# Binder variants against a DUF2200 domain-containing protein

The target was a DUF2200 domain-containing protein.

Target sequence: MNTTPKHDEQMAKLTFASVYPHYVTKIEKKGRTKDELHQVIEWLTGFDENKLQELINDKVTFKTFFEKATLNSNAHLIKGVICGYRIEDIQTPLTQQVRYLDKVVDELAKGKKMEKILRSE

Starting binder sequence: NDDDGYSEEDKEVRRRGHKLLGEFDKIYNEAVAKKPSKRIDQLYDEIFKLIYIIDFSVQSDSKEELEELAKETYKKVDELKAHL

This is the structural model for those sequences.
Amino acid sequence: MNTTPKHDEQMAKLTFASVYPHYVTKIEKKGRTKDELHQVIEWLTGFDENKLQELINDKVTFKTFFEKATLNSNAHLIKGVICGYRIEDIQTPLTQQVRYLDKVVDELAKGKKMEKILRSE
Amino acid sequence: NDDDGYSEEDKEVRRRGHKLLGEFDKIYNEAVAKKPSKRIDQLYDEIFKLIYIIDFSVQSDSKEELEELAKETYKKVDELKAHL
Repeated sequence: MNTTPKHDEQMAKLTFASVYPHYVTKIEKKGRTKDELHQVIEWLTGFDENKLQELINDKVTFKTFFEKATLNSNAHLIKGVICGYRIEDIQTPLTQQVRYLDKVVDELAKGKKMEKILRSE
Repeated sequence: NDDDGYSEEDKEVRRRGHKLLGEFDKIYNEAVAKKPSKRIDQLYDEIFKLIYIIDFSVQSDSKEELEELAKETYKKVDELKAHL
């Protein structure tokens, strides 16, 4: 399923702070920790803990969130389906970056080993 | 093999949400074509967020929690339809 311009516009407007509690809930219900969640987010984005907290407090949009990120050079190895979308088929870069984040959080919730989530070559 | 790990019931919830999003796009486009407004845009923004949360929460939330989110979504869709 391909995204539409309106879908991409809406993804860009979502705030990281509005989604973050749902990430926490998703992984904690499966026995994972907030520290592990932050490790995954930090790997993907290059943020440290203080920067993540700042971005949450400032209620930044996903557009701003990923504009400030240094996307991991191995992010392109994140492939497959999330929420009914095949990540490698997404053409809008920002929408794809949000789905990279969704995918790695989902993998954490599904019990995937950290070394497999944090893609290396 | 890309197994998303979703049960058949979870896939059904996700499929319902995607169907709703397609229907909401249609309703939104019709409402804007009639008379654009900030309220119509706000409703669409909230509906999109609710559907995004539902799709993302499918494996972690109970059916009851997901149905409450769906109920809130339909309430906002009904308001959007009032702009037709």

All structures and binding outcomes described here were computed predictions, and none came from an assay.

## 1. Variant D45F

Predicted binding of the D45F variant was far stronger than that of the starting design. In binder helix 2, Asp45 had formed a hydrogen bond to target Gln10 and a salt bridge to target Lys13. Phe45 lay against both and also reached target Leu14, suggesting that this patch, despite its polar residues, offered useful nonpolar surface. Binder Leu21 and Asp25 also gained contacts with target His7. The variant became the parent sequence, the basis for further edits and comparisons.

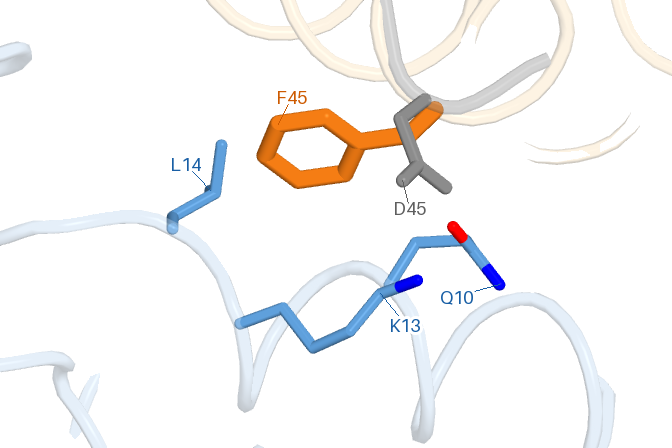
The D45F edit, with the old side chain in gray, the new one in orange, and target Gln10, Lys13 and Leu14 in blue. In every panel, a dashed line is a polar contact in that particular model; the text goes by what most predictions agree on, which may be fewer bonds.

## 2. Variant F45A

After F45A, predicted binding to the target was reduced. Binder Ala45 only grazed target Gln10 and no longer reached Lys13 or Leu14. Although binder Phe48 regained contact with target Leu14, a methyl group at position 45 was apparently too small to replace the ring. Phe45 was retained.

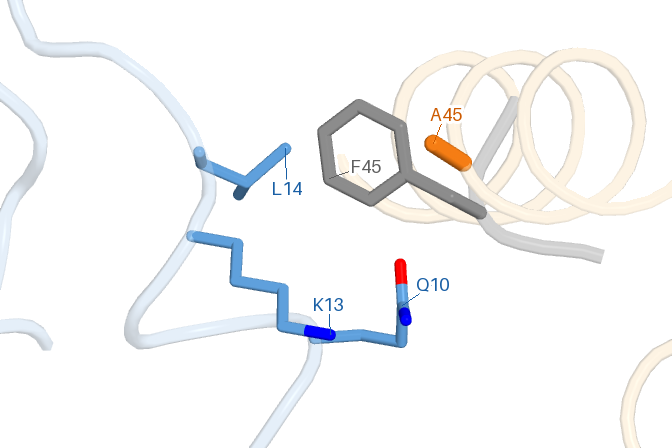
The F45A edit beside target Gln10, Lys13 and Leu14.

## 3. Variant R14F+F56L

With R14F+F56L installed, the design was predicted to be a far superior binder. In binder helix 1, Arg14 had touched target Cys83, whereas Phe14 covered both Cys83 and Gly84, a loop surface that plausibly suited a flat, uncharged ring. In helix 2, Leu56 kept the contacts of Phe56 with target Tyr23, Cys83 and Asp102 and the backbone hydrogen bond to Lys26, but gave up packing against Lys26 and Val105. Binder Asp4 also engaged target Gly80 and Val81. Neither edit could be credited alone, and both entered the parent sequence.

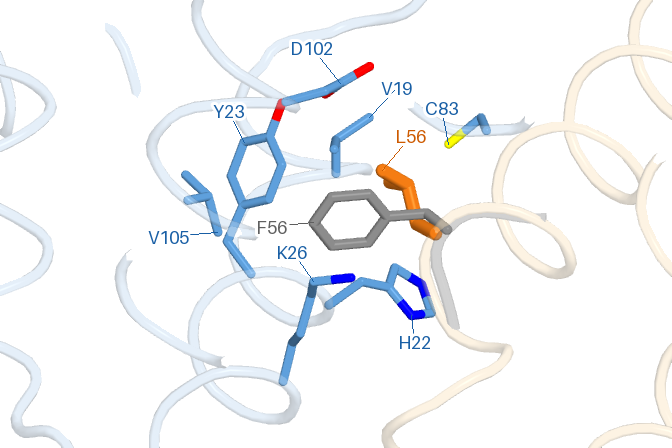
The F56L edit among target Tyr23, Lys26, Cys83, Asp102 and Val105.

## 4. Variant N29D

The N29D variant had modelled binding on par with that of the parent sequence. Binder Asn29 in helix 1 had made no stable target contact, while Asp29 formed a salt bridge to target Lys6. Ion pairs compete with water, which may explain why this one brought no evident gain. The edit was set aside.

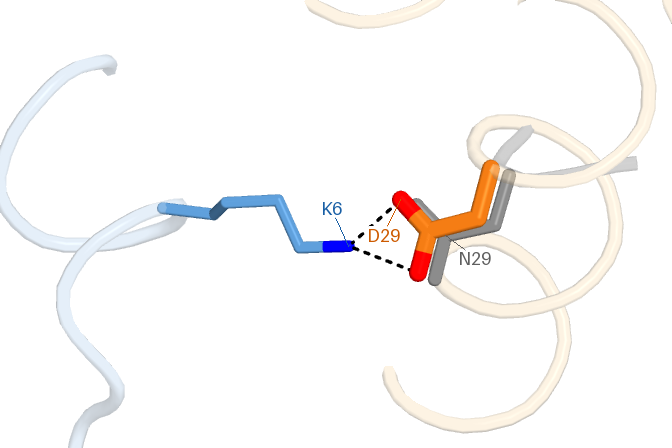
The N29D edit beside target Lys6.

## 5. Variant Q59L

Computed binding after Q59L was reduced. Gln59, in a binder loop, had hydrogen-bonded to target Lys110. Leu59 kept the backbone hydrogen bond to target Lys30 and rested against Lys26 and Lys110, but lacked a polar tip, and the new packing seemingly did not make up for it. Binder Asp4 also lost its packing against target Gly80 and Val81. Gln59 was retained.

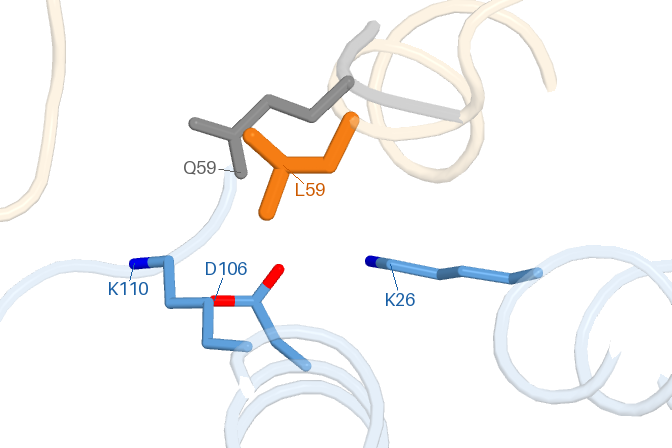
The Q59L edit with target Lys26, Asp106 and Lys110.

## 6. Variant L21P+Q59I+D61T

Carrying L21P+Q59I+D61T, the design was expected to be an inferior binder. Binder Pro21 kept little of the contact that Leu21 had made with target His7, and binder Asp25 lost His7 as well, possibly because proline disturbed helix 1. In the binder loop, Ile59 traded the hydrogen bond to target Lys110 for packing, and Thr61 gave up the salt bridge to target Lys29. The effects could not be separated, and none of the edits was kept.

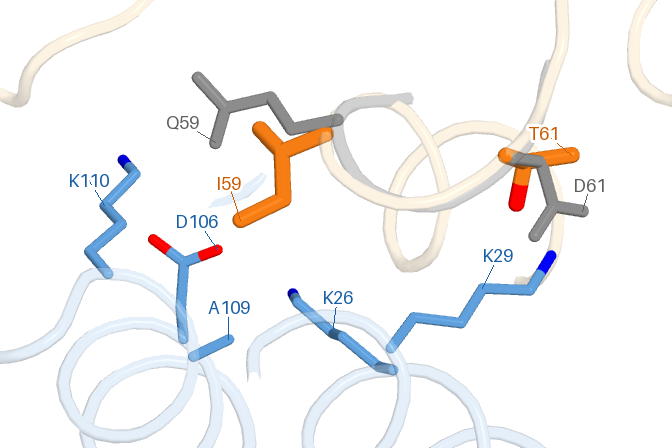
The Q59I and D61T edits with target Lys26, Lys29 and Lys110.

## 7. Variant Y52F

For the Y52F variant, predicted binding was comparable to that of the parent sequence. Phe52 in binder helix 2 lost the hydrogen bond from Tyr52 to target Asp102, but stayed against target Met11, Leu14, Val19 and Arg99 and added Val98. The hydroxyl therefore appeared dispensable at this largely nonpolar site. The parent sequence kept Tyr52.

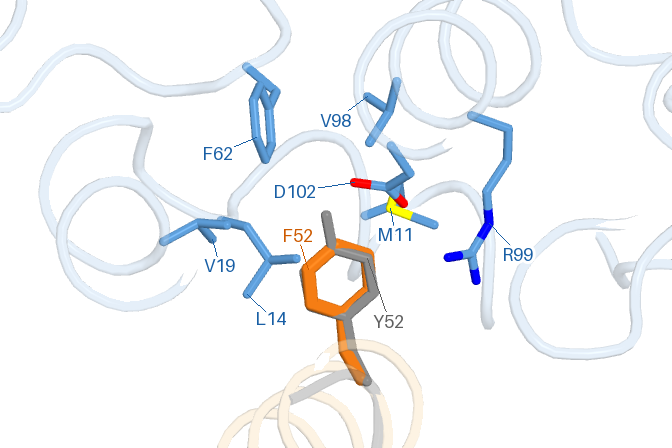
The Y52F edit among target Met11, Leu14, Val19, Val98, Arg99 and Asp102.

## 8. Variant I51Y+L56I

After I51Y+L56I, modelled binding declined. In binder helix 2, Ile51 had lacked a stable contact, whereas Tyr51 hydrogen-bonded to target Tyr85. Ile56, however, lost the contact of Leu56 with target Cys83, and binder Asp4 and Gln59 lost their hydrogen bonds to target Lys110. Either the bulk of tyrosine or the beta branching of isoleucine may have shifted the fit. Both edits were discarded.

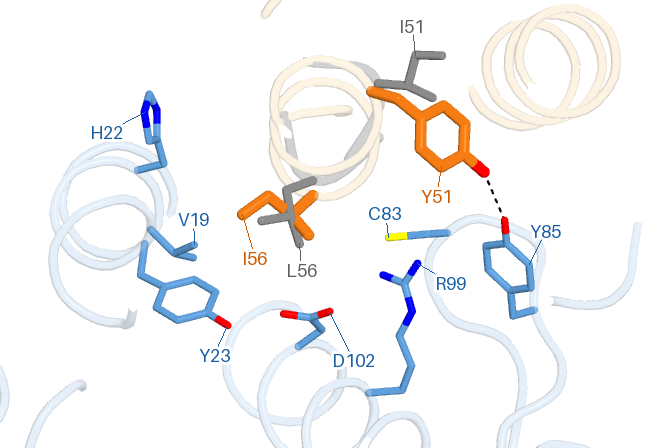
The I51Y and L56I edits with target Tyr23, Cys83, Tyr85 and Asp102.

## 9. Variant Y6M+Y44L

With Y6M+Y44L in place, the design was predicted to be a far inferior binder. Tyr6, in the binder's N-terminal loop, had lain against target Val81 and hydrogen-bonded to the backbone of Cys83. Met6 touched target Val81 and Arg86 without that bond, and binder Asp4 detached from target Gly80 and Val81. In helix 2, Leu44 only brushed target Gln10, where Tyr44 had covered Lys6 and Gln10. Either loss could have contributed, and both tyrosines were retained.

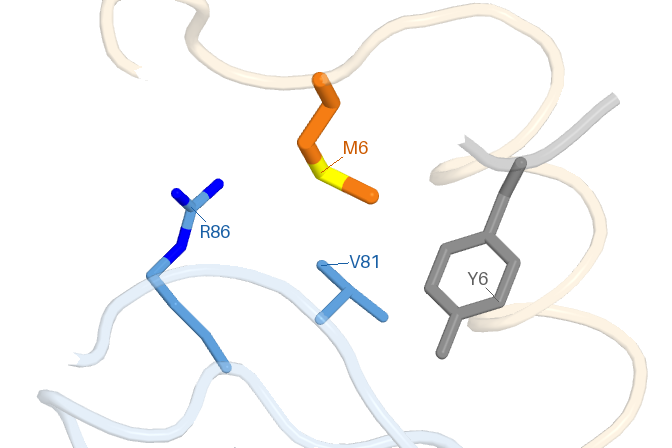
The Y6M edit near target Val81 and Arg86, with the old binder superimposed on the new pose.

## 10. Variant Y6L

Computed binding of the Y6L variant was weaker than that of the parent sequence. Binder Leu6 made no lasting target contact, and binder Asp4 again lost target Gly80 and Val81. A new salt bridge from binder Asp2 to target Lys103 also placed it near the like charge of target Glu107. This single edit suggested that Tyr6 helped seat the binder's loop against target Val81 and Cys83. Tyr6 was kept.

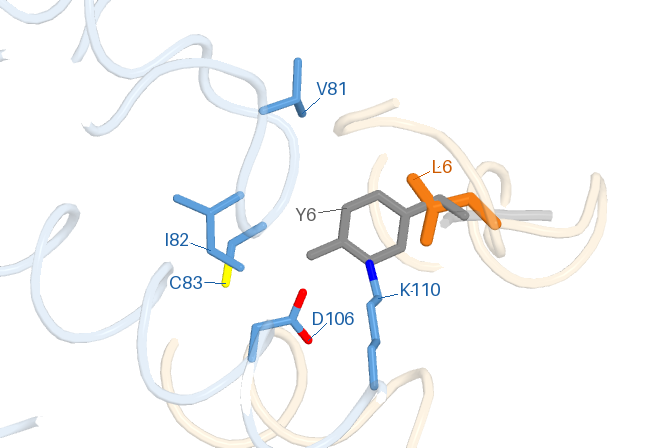
The Y6L edit with target Val81, Ile82, Cys83, Asp106 and Lys110.

## 11. Variant F24V+N29D+D61I

Predicted binding after F24V+N29D+D61I was improved. Position 24 in binder helix 1 had no stable target contact as either residue. Binder Asp29 formed the salt bridge to target Lys6 that had made little difference alone. In the binder loop, Ile61 lost the salt bridge to target Lys29 and only skimmed Thr25, while binder Ser60 and Glu65 also lost their links to that lysine. The contacts did not explain the gain. All three edits entered the parent sequence.

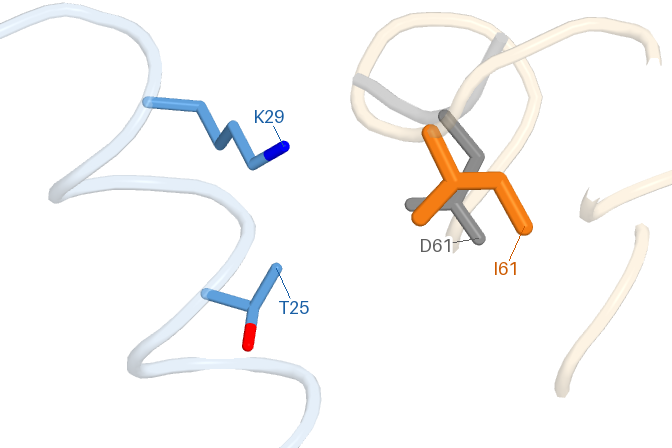
The D61I edit beside target Thr25 and Lys29.

## 12. Variant G5D+R15K+D55P

With G5D+R15K+D55P installed, the design was modelled as a poorer binder. Binder Asp5 contacted target Lys110 more fully than Gly5 had, position 15 remained without a stable contact, and Pro55 touched target Cys83 as Asp55 had. Elsewhere, binder Asp4 lost target Val81 and binder Phe45 lost target Gln10. Removing a flexible loop glycine or placing proline in helix 2 may have strained the backbone. The edits were dropped.

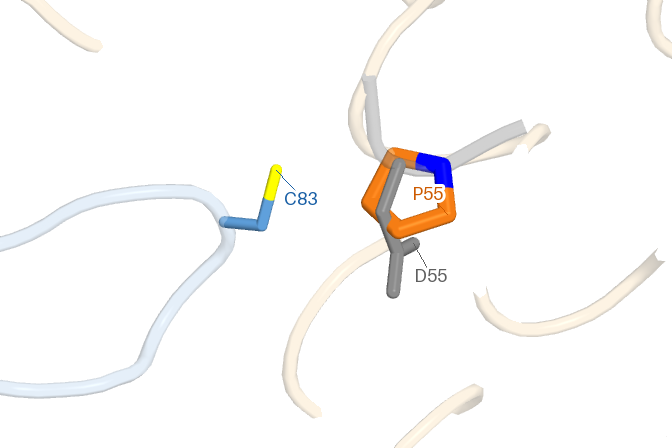
The D55P edit beside target Cys83.

## 13. Variant N1G

The N1G variant roughly matched the parent sequence in predicted binding. Binder Asn1 had made no stable contact, and Gly1 came only marginally within reach of target Gly80, Val81 and Arg86. The first residue thus seemed to contribute little in either form, and Asn1 stayed.

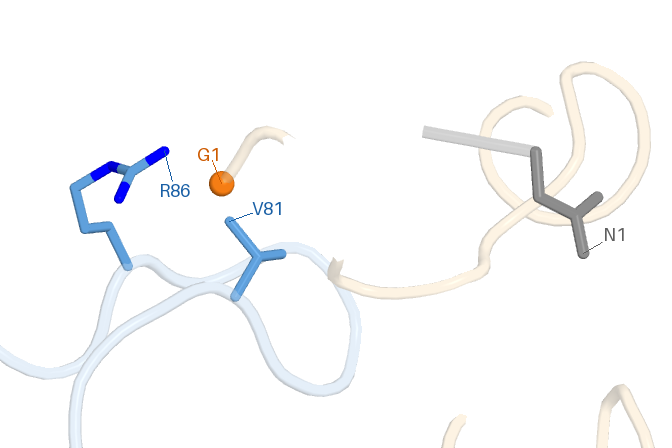
The N1G edit near target Val81 and Arg86, with the old binder superimposed on the new pose.

## 14. Variant F14H+D29K

After F14H+D29K, computed binding was essentially unchanged. Binder His14 covered target Cys83 and Gly84 as Phe14 had and added a hydrogen bond to the Gly84 backbone, suggesting that either ring could serve. Reversing the charge at binder position 29 removed the salt bridge to target Lys6, again consistent with a minor role for that pair. Neither edit was adopted.

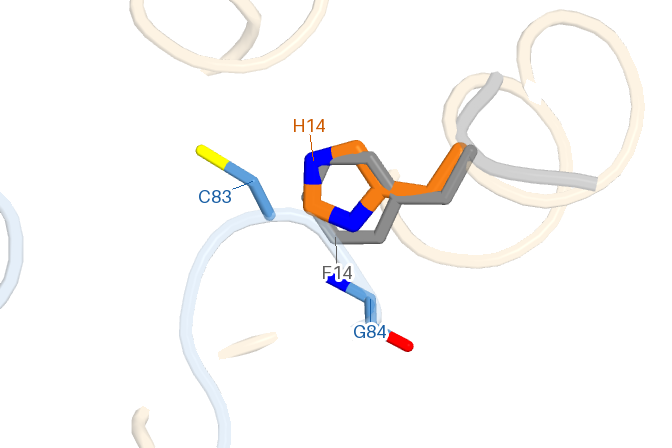
The F14H edit against target Cys83 and Gly84.

## 15. Variant H18Y+Y44Q+K49Y

Bearing H18Y+Y44Q+K49Y, the design was expected to be an equivalent binder. In binder helix 1, Tyr18 hydrogen-bonded to the target backbone at Asn2, where His18 had done so at Cys83. In helix 2, Gln44 lost target Lys6 but gained a hydrogen bond to Gln10. Binder Tyr49 kept the contact of Lys49 with target Leu14 and added hydrogen bonds to His22 and the Ser18 backbone. Gains and losses may have cancelled, and the parent sequence was left as it was.

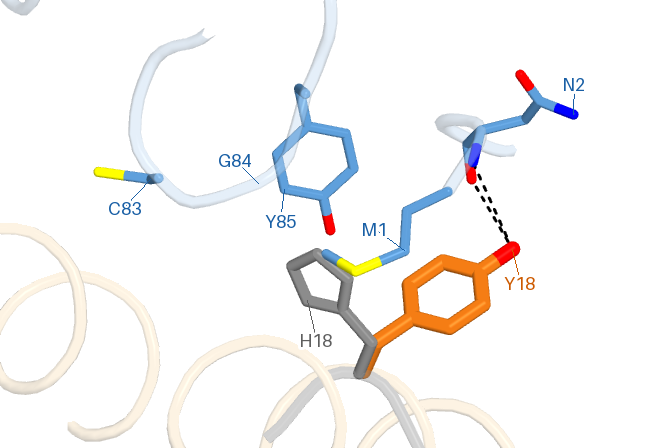
The H18Y edit among target Met1, Asn2, Cys83, Gly84 and Tyr85.

## 16. Variant D29T+F48Y+Y52M

Modelled binding of the D29T+F48Y+Y52M variant was on par with that of the parent sequence. Binder Thr29 lacked the salt bridge to target Lys6. In helix 2, Tyr48 kept the contacts of Phe48 with target His7, Gln10 and Met11 and added Leu14. Binder Met52 held target Met11 and Leu14 but lost Val19, Arg99 and Asp102. Continued coverage of the methionine and leucine may have been sufficient. The edits were not carried forward.

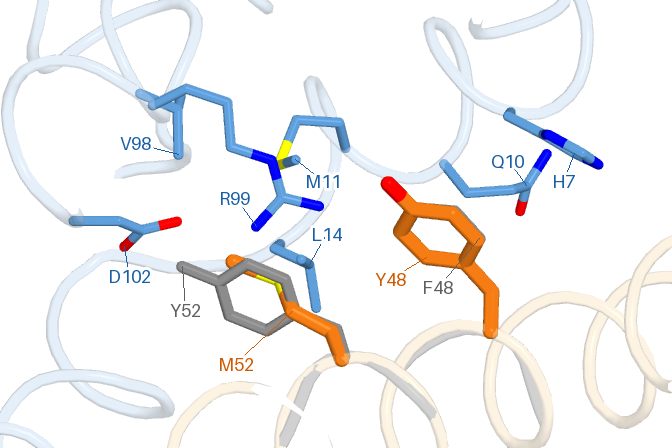
The F48Y and Y52M edits with target His7, Gln10, Met11, Leu14, Arg99 and Asp102.

## 17. Variant E30D+S60D

Predicted binding after E30D+S60D stayed about the same. Position 30 in binder helix 1 had no stable contact before or after. In the binder loop, Asp60 lay against target Lys26 as Ser60 had, adding a salt bridge to it and a backbone hydrogen bond to target Lys29. The cost of desolvation, or the lost bond from binder Gln59 to target Lys30, may have offset these additions. Neither edit was kept.

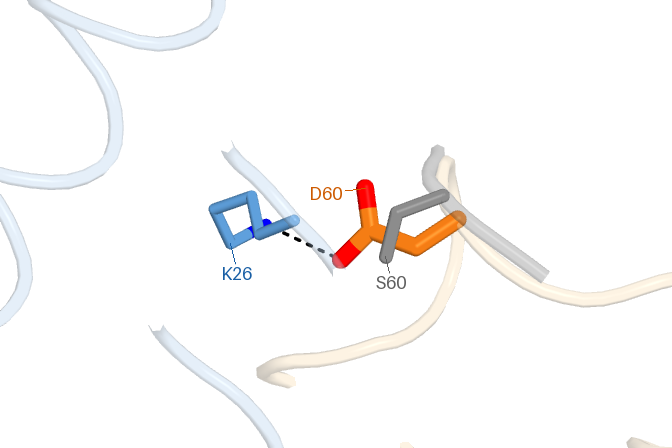
The S60D edit beside target Lys26.

## 18. Variant F48Q

With F48Q installed, the design was predicted to be a comparable binder. In binder helix 2, Phe48 had contacted target His7, Gln10 and Met11, whereas Gln48 reached only Gln10, which binder Phe45 no longer touched. The contacts did not explain why these losses were tolerated. Phe48 was retained.

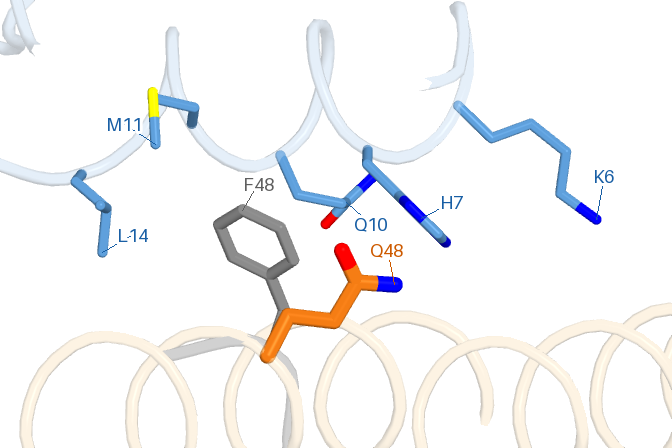
The F48Q edit with target Lys6, His7, Gln10, Met11 and Leu14.

## Final design and target preferences

The best design overall was variant 11, which carried R14F+F24V+N29D+D45F+F56L+D61I relative to the start. It was predicted to bind far more strongly than the starting design, and its interface was modelled with confidence.

Final binder sequence: NDDDGYSEEDKEVFRRGHKLLGEVDKIYDEAVAKKPSKRIDQLYFEIFKLIYIIDLSVQSISKEELEELAKETYKKVDELKAHL

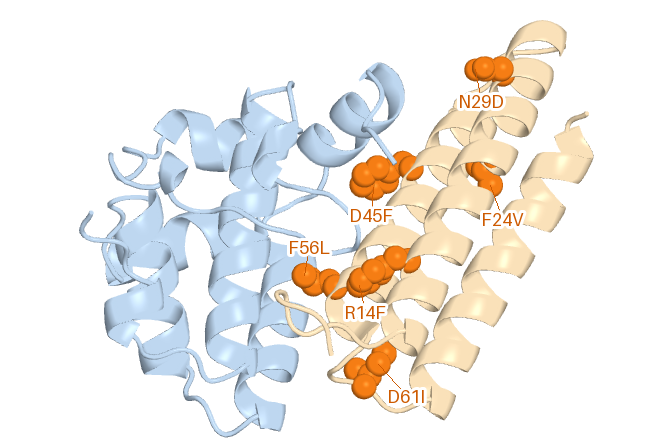
The final complex, with the target in pale blue, the binder in pale orange and the side chains that differ from the start as orange spheres.

The predictions most clearly favored a large nonpolar side chain at binder position 45, where phenylalanine spanned target Gln10, Lys13 and Leu14 and outranked both aspartate and alanine. Single edits also supported hydrogen-bonding side chains in the binder loops: Tyr6 against target Val81 and Cys83, and Gln59 toward target Lys110. A ring at position 14, over target Cys83 and Gly84, was favored jointly with leucine at 56, beside target Tyr23. Binder Val24 and Ile61 were supported only in combination with Asp29.

Binder position 52 accepted tyrosine, phenylalanine or, alongside other edits, methionine against target Met11 and Leu14, while positions 1, 29 and 48 were tolerant. Added salt bridges to target Lys6 or Lys26 offered no evident predicted benefit. The predictions favored avoiding aliphatic replacements for binder Tyr6 and Gln59 and, less certainly, prolines in the interface helices, the I51Y+L56I pair, and edits that drew binder Asp4 away from target Gly80 and Val81.